Student: How can an antibody grip a site where acidic side chains surround a few hydrophobic ones on a helix, with basic residues in the loops nearby? The target is a Novel toxin 21 domain-containing protein from Bdelloidea.

Target sequence: MANRTSRPRMREDEAEELIVAQGYRKTNMRLHGRSVYYNPQKPNNIQYITYDVDGHNGGVWKAGNKKWAENGGRSASRSGTYDENLNKIGD

Starting antibody Fv: VH: DVKLVESGGGLVKLGGSLKLSCAASGFTLYKRLMSWVRQTPEKRLELVATIHARINLIYHPDTMKGRFTISRDNAKNTLYLQMSSLKSEDTALYYCARYPLGPSLAMDYWGQGTTLTVSS VL: DVVMTQTPLSLPVSLGDPASISCRSSQSLLLPDGENLLHWYLQKPGQSPKLLIYKASNRFSGVPDKFSGSGSGTDFTLKISRVEAEDQGVYFCSQSLQLGVTFGGGTKLEIK

Tutor: It has to accommodate both shape and mixed charges. All structures and binding effects here are computed predictions, not measurements. HC and LC mark the antibody's heavy and light chains, and residues without either label are the target's. Numbering is sequential along each chain.

Student: The first step pairs LC Asp33Trp with LC Leu97Trp. The aspartate rests against Lys26, and the leucine grazes Arg25. Is the pair expected to increase affinity?

Tutor: No; a large decrease is expected, and no reliable binding pose emerges. Two bulky rings may crowd this target loop, though neither can be blamed alone. The starting design remains the parent sequence, the one we build on.

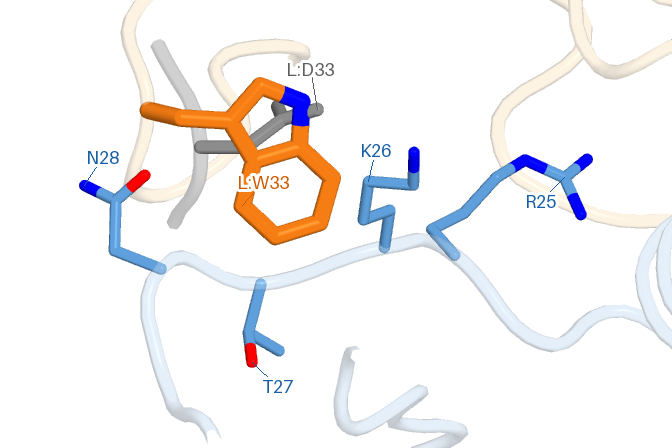
LC Asp33Trp overlaid on the parent pose near Arg25 to Asn28, with the old side chain gray, the new one orange and target residues blue. Each close-up shows one of several predicted models, with close polar atoms joined by dashes; a bond that most other predictions lack is treated as absent in the text.

Student: LC Pro32 lies against Thr27. Would LC Pro32Tyr be expected to raise or lower binding?

Tutor: Neither, most likely, so it is not kept. Tyrosine reaches both Thr27 and Asn28, but LC Asp33 loses its contact with Lys26, perhaps an even trade.

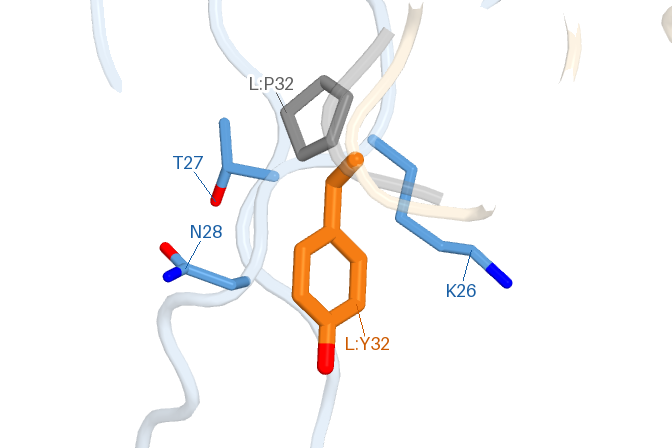
LC Pro32Tyr near Lys26, Thr27 and Asn28, with the parent overlaid on the new pose.

Student: HC Lys31 brushes Glu17, and LC Val101 has no lasting target contact. Is predicted binding gained or reduced with HC Lys31Glu plus LC Val101Ile?

Tutor: Gained, and both enter the parent sequence. The contacts don't explain why: the glutamate sits near the similarly charged Glu14, the isoleucine makes no stable contact, and LC Ser96 loses a backbone hydrogen bond to Arg25. Neither edit can take the credit alone.

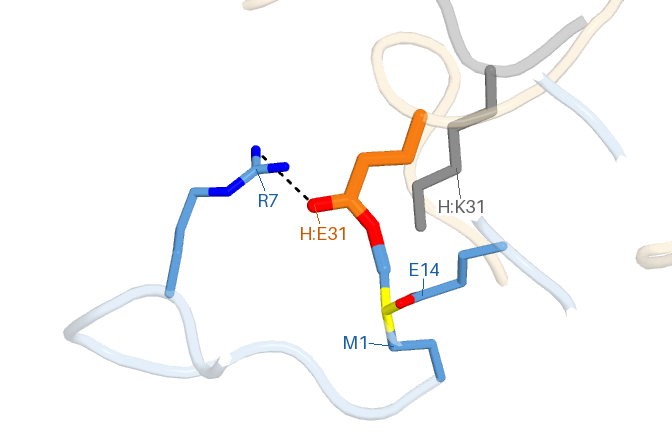
HC Lys31Glu with target Met1, Arg7 and Glu14.

Student: HC Tyr99 and HC Pro100 both skim Glu17. Is the variant with HC Tyr99Arg and HC Pro100Ser predicted to be a stronger or weaker binder?

Tutor: Much weaker, with no dependable pose, so both are dropped. One or both original residues may support the shape of the HC CDR3 loop.

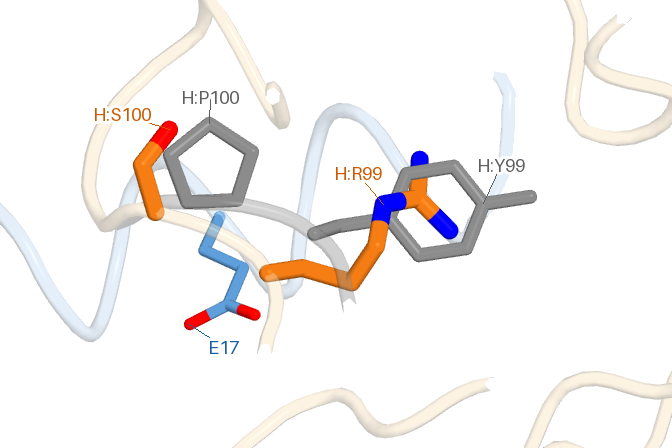
HC Tyr99Arg and HC Pro100Ser with target Glu17.

Student: HC Pro103 sits against Glu16. Is HC Pro103Asp expected to increase affinity?

Tutor: Yes, an increase is expected, and the edit is kept. Aspartate forms a salt bridge with Lys26 and both touches and hydrogen-bonds to Tyr37, while HC Gly102 gains a backbone hydrogen bond with Glu17. These probably outweigh two new like-charge pairings, the aspartate near Glu16 and LC Lys55 near Lys26.

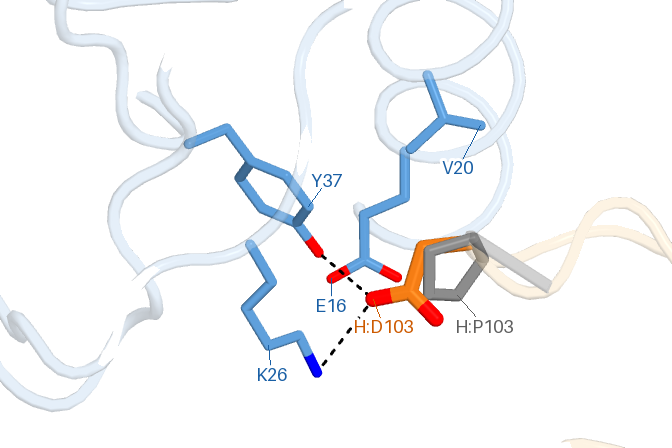
HC Pro103Asp with target Glu16, Val20, Lys26 and Tyr37.

Student: HC Asp103Trp then replaces that partner of Lys26 and Tyr37. Would it be expected to raise or lower binding?

Tutor: Lower it sharply, most likely, so aspartate stays. No trustworthy pose is found. Tryptophan cannot form the salt bridge and may be too large for the space.

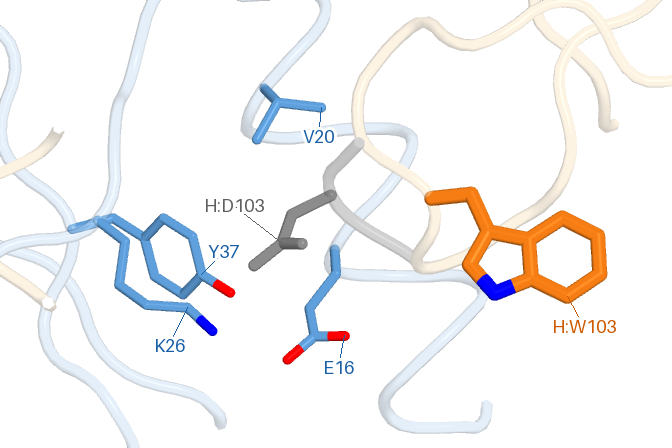
HC Asp103Trp overlaid on the parent pose near Glu16, Val20, Lys26 and Tyr37.

Student: HC Gly102 hydrogen-bonds backbone to backbone with Asp13 and Glu17, while LC Ser96 just reaches Arg25. Is predicted binding gained or reduced with HC Gly102Asp plus LC Ser96Thr?

Tutor: Greatly reduced, and neither is kept. The aspartate only grazes Asp13, Glu16 and Glu17, without those backbone bonds, and the threonine has no stable contact. An acid facing an acidic helix is a plausible cause, though the pairing leaves that uncertain.

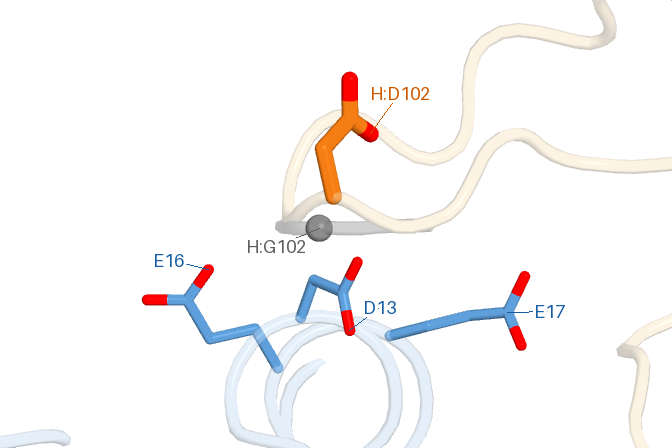
HC Gly102Asp with target Asp13, Glu16 and Glu17.

Student: LC Glu35 forms a salt bridge with Lys26. Is the LC Glu35Ser variant modelled as stronger or weaker?

Tutor: Neither; it is about on par with the parent sequence, which stands. Serine loses the contact, so that bridge seems dispensable, perhaps because Lys26 has other acidic partners.

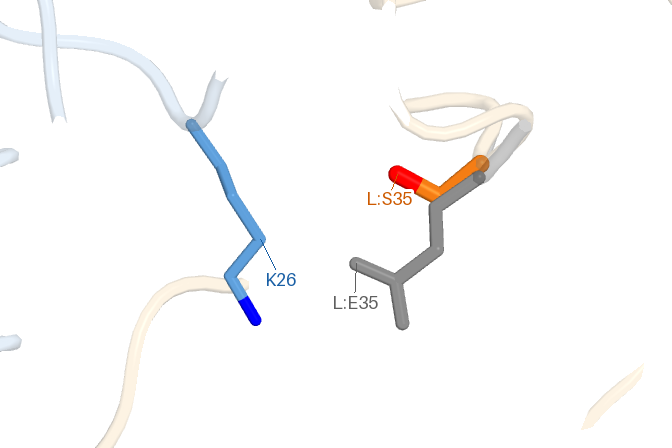
LC Glu35Ser with target Lys26.

Student: HC Pro100 has only glancing contact with Glu17. Is HC Pro100Leu expected to increase affinity?

Tutor: Yes, an increase is expected, and it joins the parent sequence. Leucine touches Glu17 just as lightly, so the contacts offer no explanation. Replacing a rigid proline might let the loop settle more favorably.

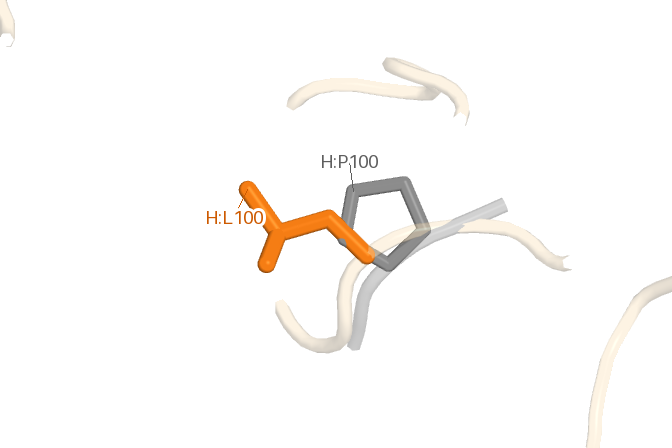
A close-up of HC Pro100Leu, with no target residue near enough to be drawn.

Student: Back at LC Pro32, which rests on Thr27, would LC Pro32Glu be expected to raise or lower binding?

Tutor: Neither; it would likely leave binding unchanged, and proline stays. Glutamate contacts Thr27 and Asn28 and hydrogen-bonds to the Asn28 backbone. As with tyrosine, reaching further seems to add little.

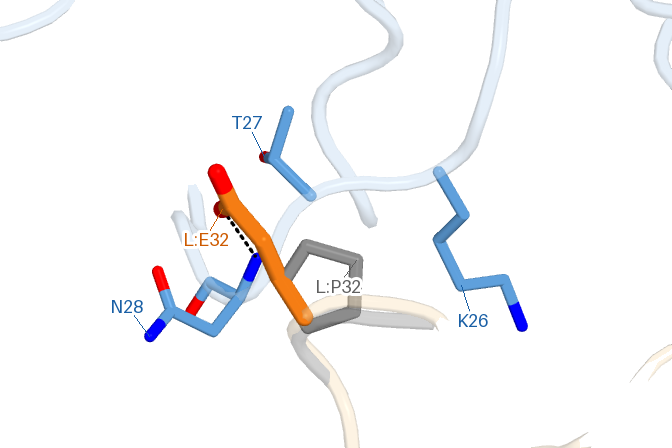
LC Pro32Glu with target Lys26, Thr27 and Asn28.

Student: HC Arg32 brushes Glu17, and HC Leu105 nestles against Val20. Is predicted binding gained or reduced with HC Arg32His plus HC Leu105Ile?

Tutor: Heavily reduced, so both are discarded. The antibody adopts a different pose, where histidine has no lasting contact and isoleucine merely grazes Arg25. Isoleucine branches closer to the backbone, which could spoil the fit at Val20, but losing the arginine may also matter.

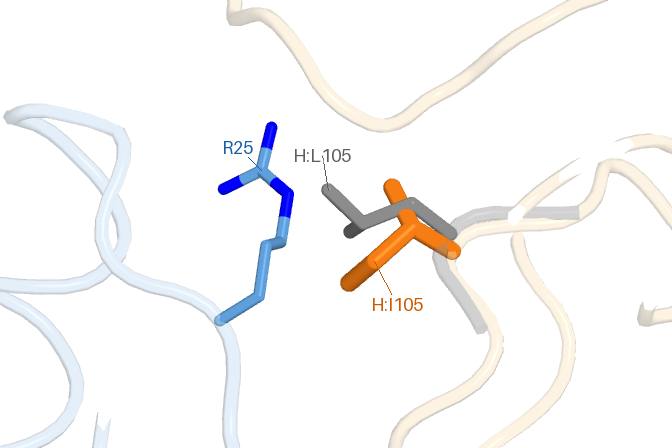
HC Leu105Ile near Arg25, with the parent overlaid on the new pose.

Student: HC Gly102Arg alone replaces the glycine bonded to Asp13 and Glu17. Is this variant predicted to be stronger or weaker?

Tutor: Weaker, so glycine stays. The pose shifts, arginine only skims Val20, and the glycine's backbone bonds disappear, as does one from HC Leu33 to Glu17. Since variants with either charge fare worse, the close approach probably depends on glycine's small size or flexibility.

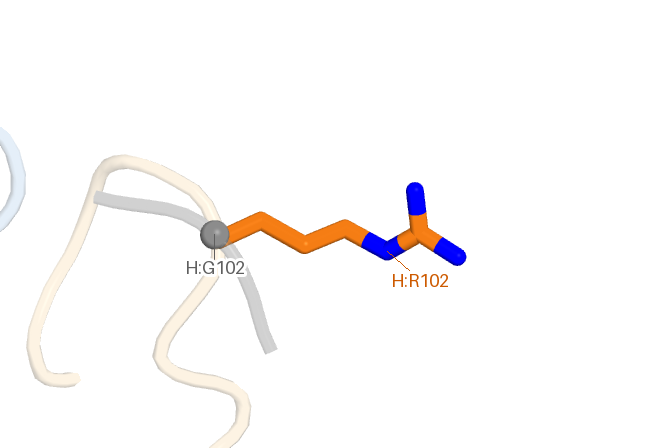
HC Gly102Arg with the parent overlaid on the new pose and no target residue near enough to be drawn.

Student: LC Asp33 lies against Lys26 and forms a salt bridge with it. Is LC Asp33Thr expected to increase affinity?

Tutor: No; no change is expected, and it isn't adopted. Threonine still touches Lys26 without the bridge, while LC Pro32 trades its Thr27 contact for a backbone hydrogen bond to Asn28. This bridge also looks individually dispensable.

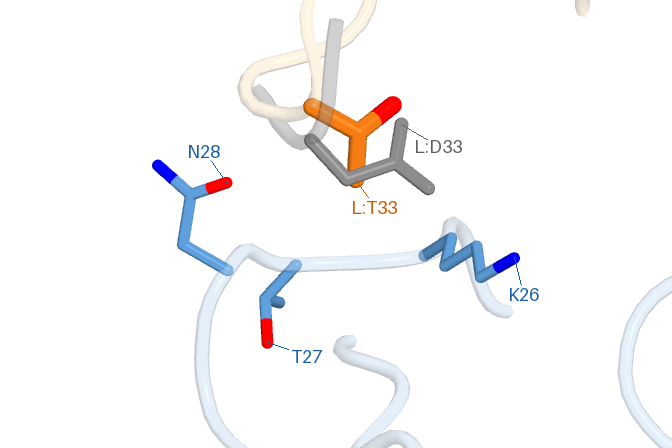
LC Asp33Thr with target Lys26, Thr27 and Asn28.

Student: HC Leu101 rests on Asp13 and Glu14, and LC Leu97 grazes Arg25. Would HC Leu101Asp plus LC Leu97Lys be expected to raise or lower binding?

Tutor: Lower it greatly, most likely, so neither is kept. No credible pose emerges. Each edit puts a charge beside target charges of the same sign, so either could cause repulsion.

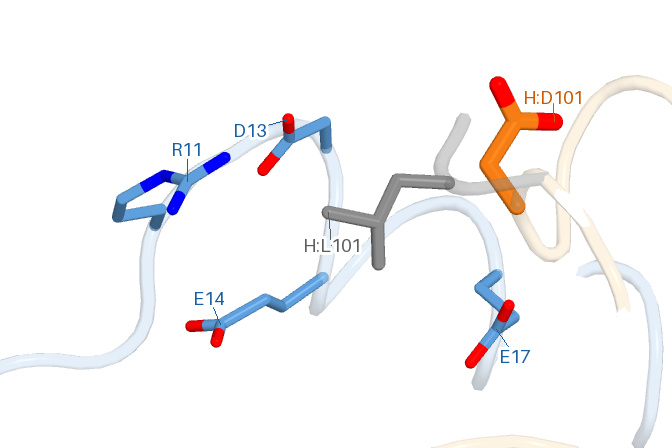
HC Leu101Asp overlaid on the parent pose near Arg11, Asp13, Glu14 and Glu17.

Student: Is predicted binding gained or reduced with LC Leu97Asp, at that same light contact with Arg25?

Tutor: Neither; it's essentially unchanged, and leucine stays. Aspartate forms a salt bridge with Arg25, but the cost of stripping water from both charges may cancel the benefit.

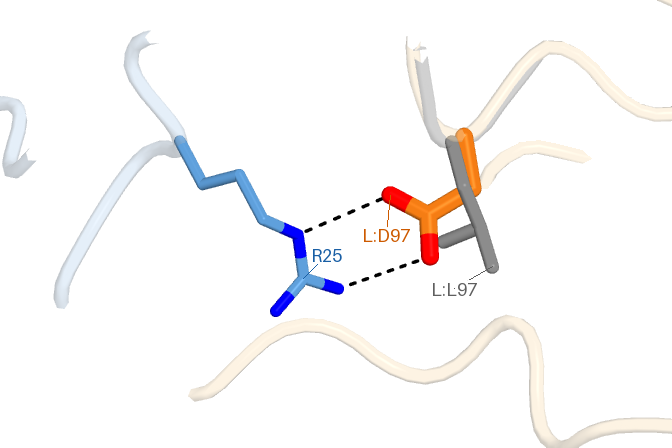
LC Leu97Asp with target Arg25.

Student: And with LC Leu97Ser replacing that leucine beside Arg25, is the variant modelled as stronger or weaker?

Tutor: About on par, so the parent sequence stands. Serine also only brushes Arg25, suggesting that this side chain contributes little.

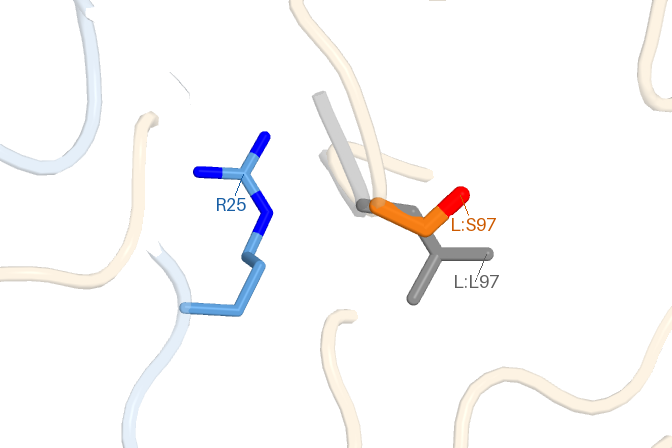
LC Leu97Ser with target Arg25.

Student: HC Leu57 sits against Ala21 and Gln22. Is HC Leu57Ile expected to increase affinity?

Tutor: No; no change is expected, and it isn't kept. Isoleucine retains only Gln22. Contacts of HC Arg54 with Met10 and LC Leu99 with Ala21 are lost, but HC Leu101 gains Glu17 and HC Glu31 is no longer close to Glu14. These shifts may balance out.

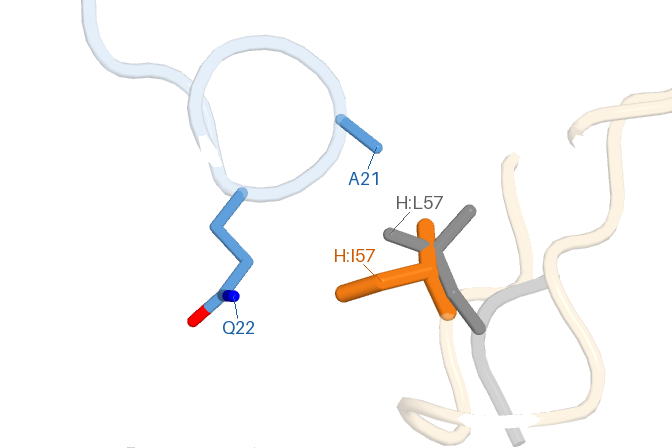
HC Leu57Ile with target Ala21 and Gln22.

Student: Which design comes out best overall?

Tutor: The one carrying HC Lys31Glu, HC Pro100Leu, HC Pro103Asp and LC Val101Ile. It is predicted to bind far better than the start, with moderate confidence in its interface.

Its sequence: VH: DVKLVESGGGLVKLGGSLKLSCAASGFTLYERLMSWVRQTPEKRLELVATIHARINLIYHPDTMKGRFTISRDNAKNTLYLQMSSLKSEDTALYYCARYLLGDSLAMDYWGQGTTLTVSS VL: DVVMTQTPLSLPVSLGDPASISCRSSQSLLLPDGENLLHWYLQKPGQSPKLLIYKASNRFSGVPDKFSGSGSGTDFTLKISRVEAEDQGVYFCSQSLQLGITFGGGTKLEIK

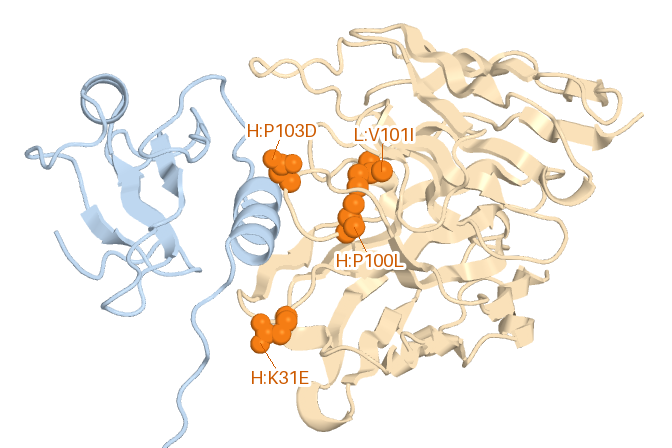
The final complex, with the target pale blue, the antibody pale orange and side chains that differ from the start as orange spheres.

Student: So what does this target want from a binder?

Tutor: The predictions favor an HC CDR3 that lies close along the acidic helix, with HC Gly102 bonding to its backbone and HC Asp103 reaching Lys26 and Tyr37. They prefer leucine to proline at HC position 100, and support keeping HC Leu101 against Asp13 and Glu14 and HC Leu105 against Val20, though evidence for those two comes from paired edits. HC Leu33, HC His52, HC Ile55 and HC Leu57 cover the patch around Leu18, Ala21 and Gln22, while HC Arg54 pairs with Glu84.

LC positions 32, 33, 35 and 97 tolerate the single edits tried, and adding or removing one salt bridge there hardly changes predicted binding. The predictions disfavor a charged side chain at HC position 102, tryptophan at HC position 103, paired tryptophans beside Arg25 and Lys26, and combined like charges at HC position 101 and LC position 97. They also suggest caution with HC Arg32 and HC Tyr99, which may matter more than their slight contacts imply.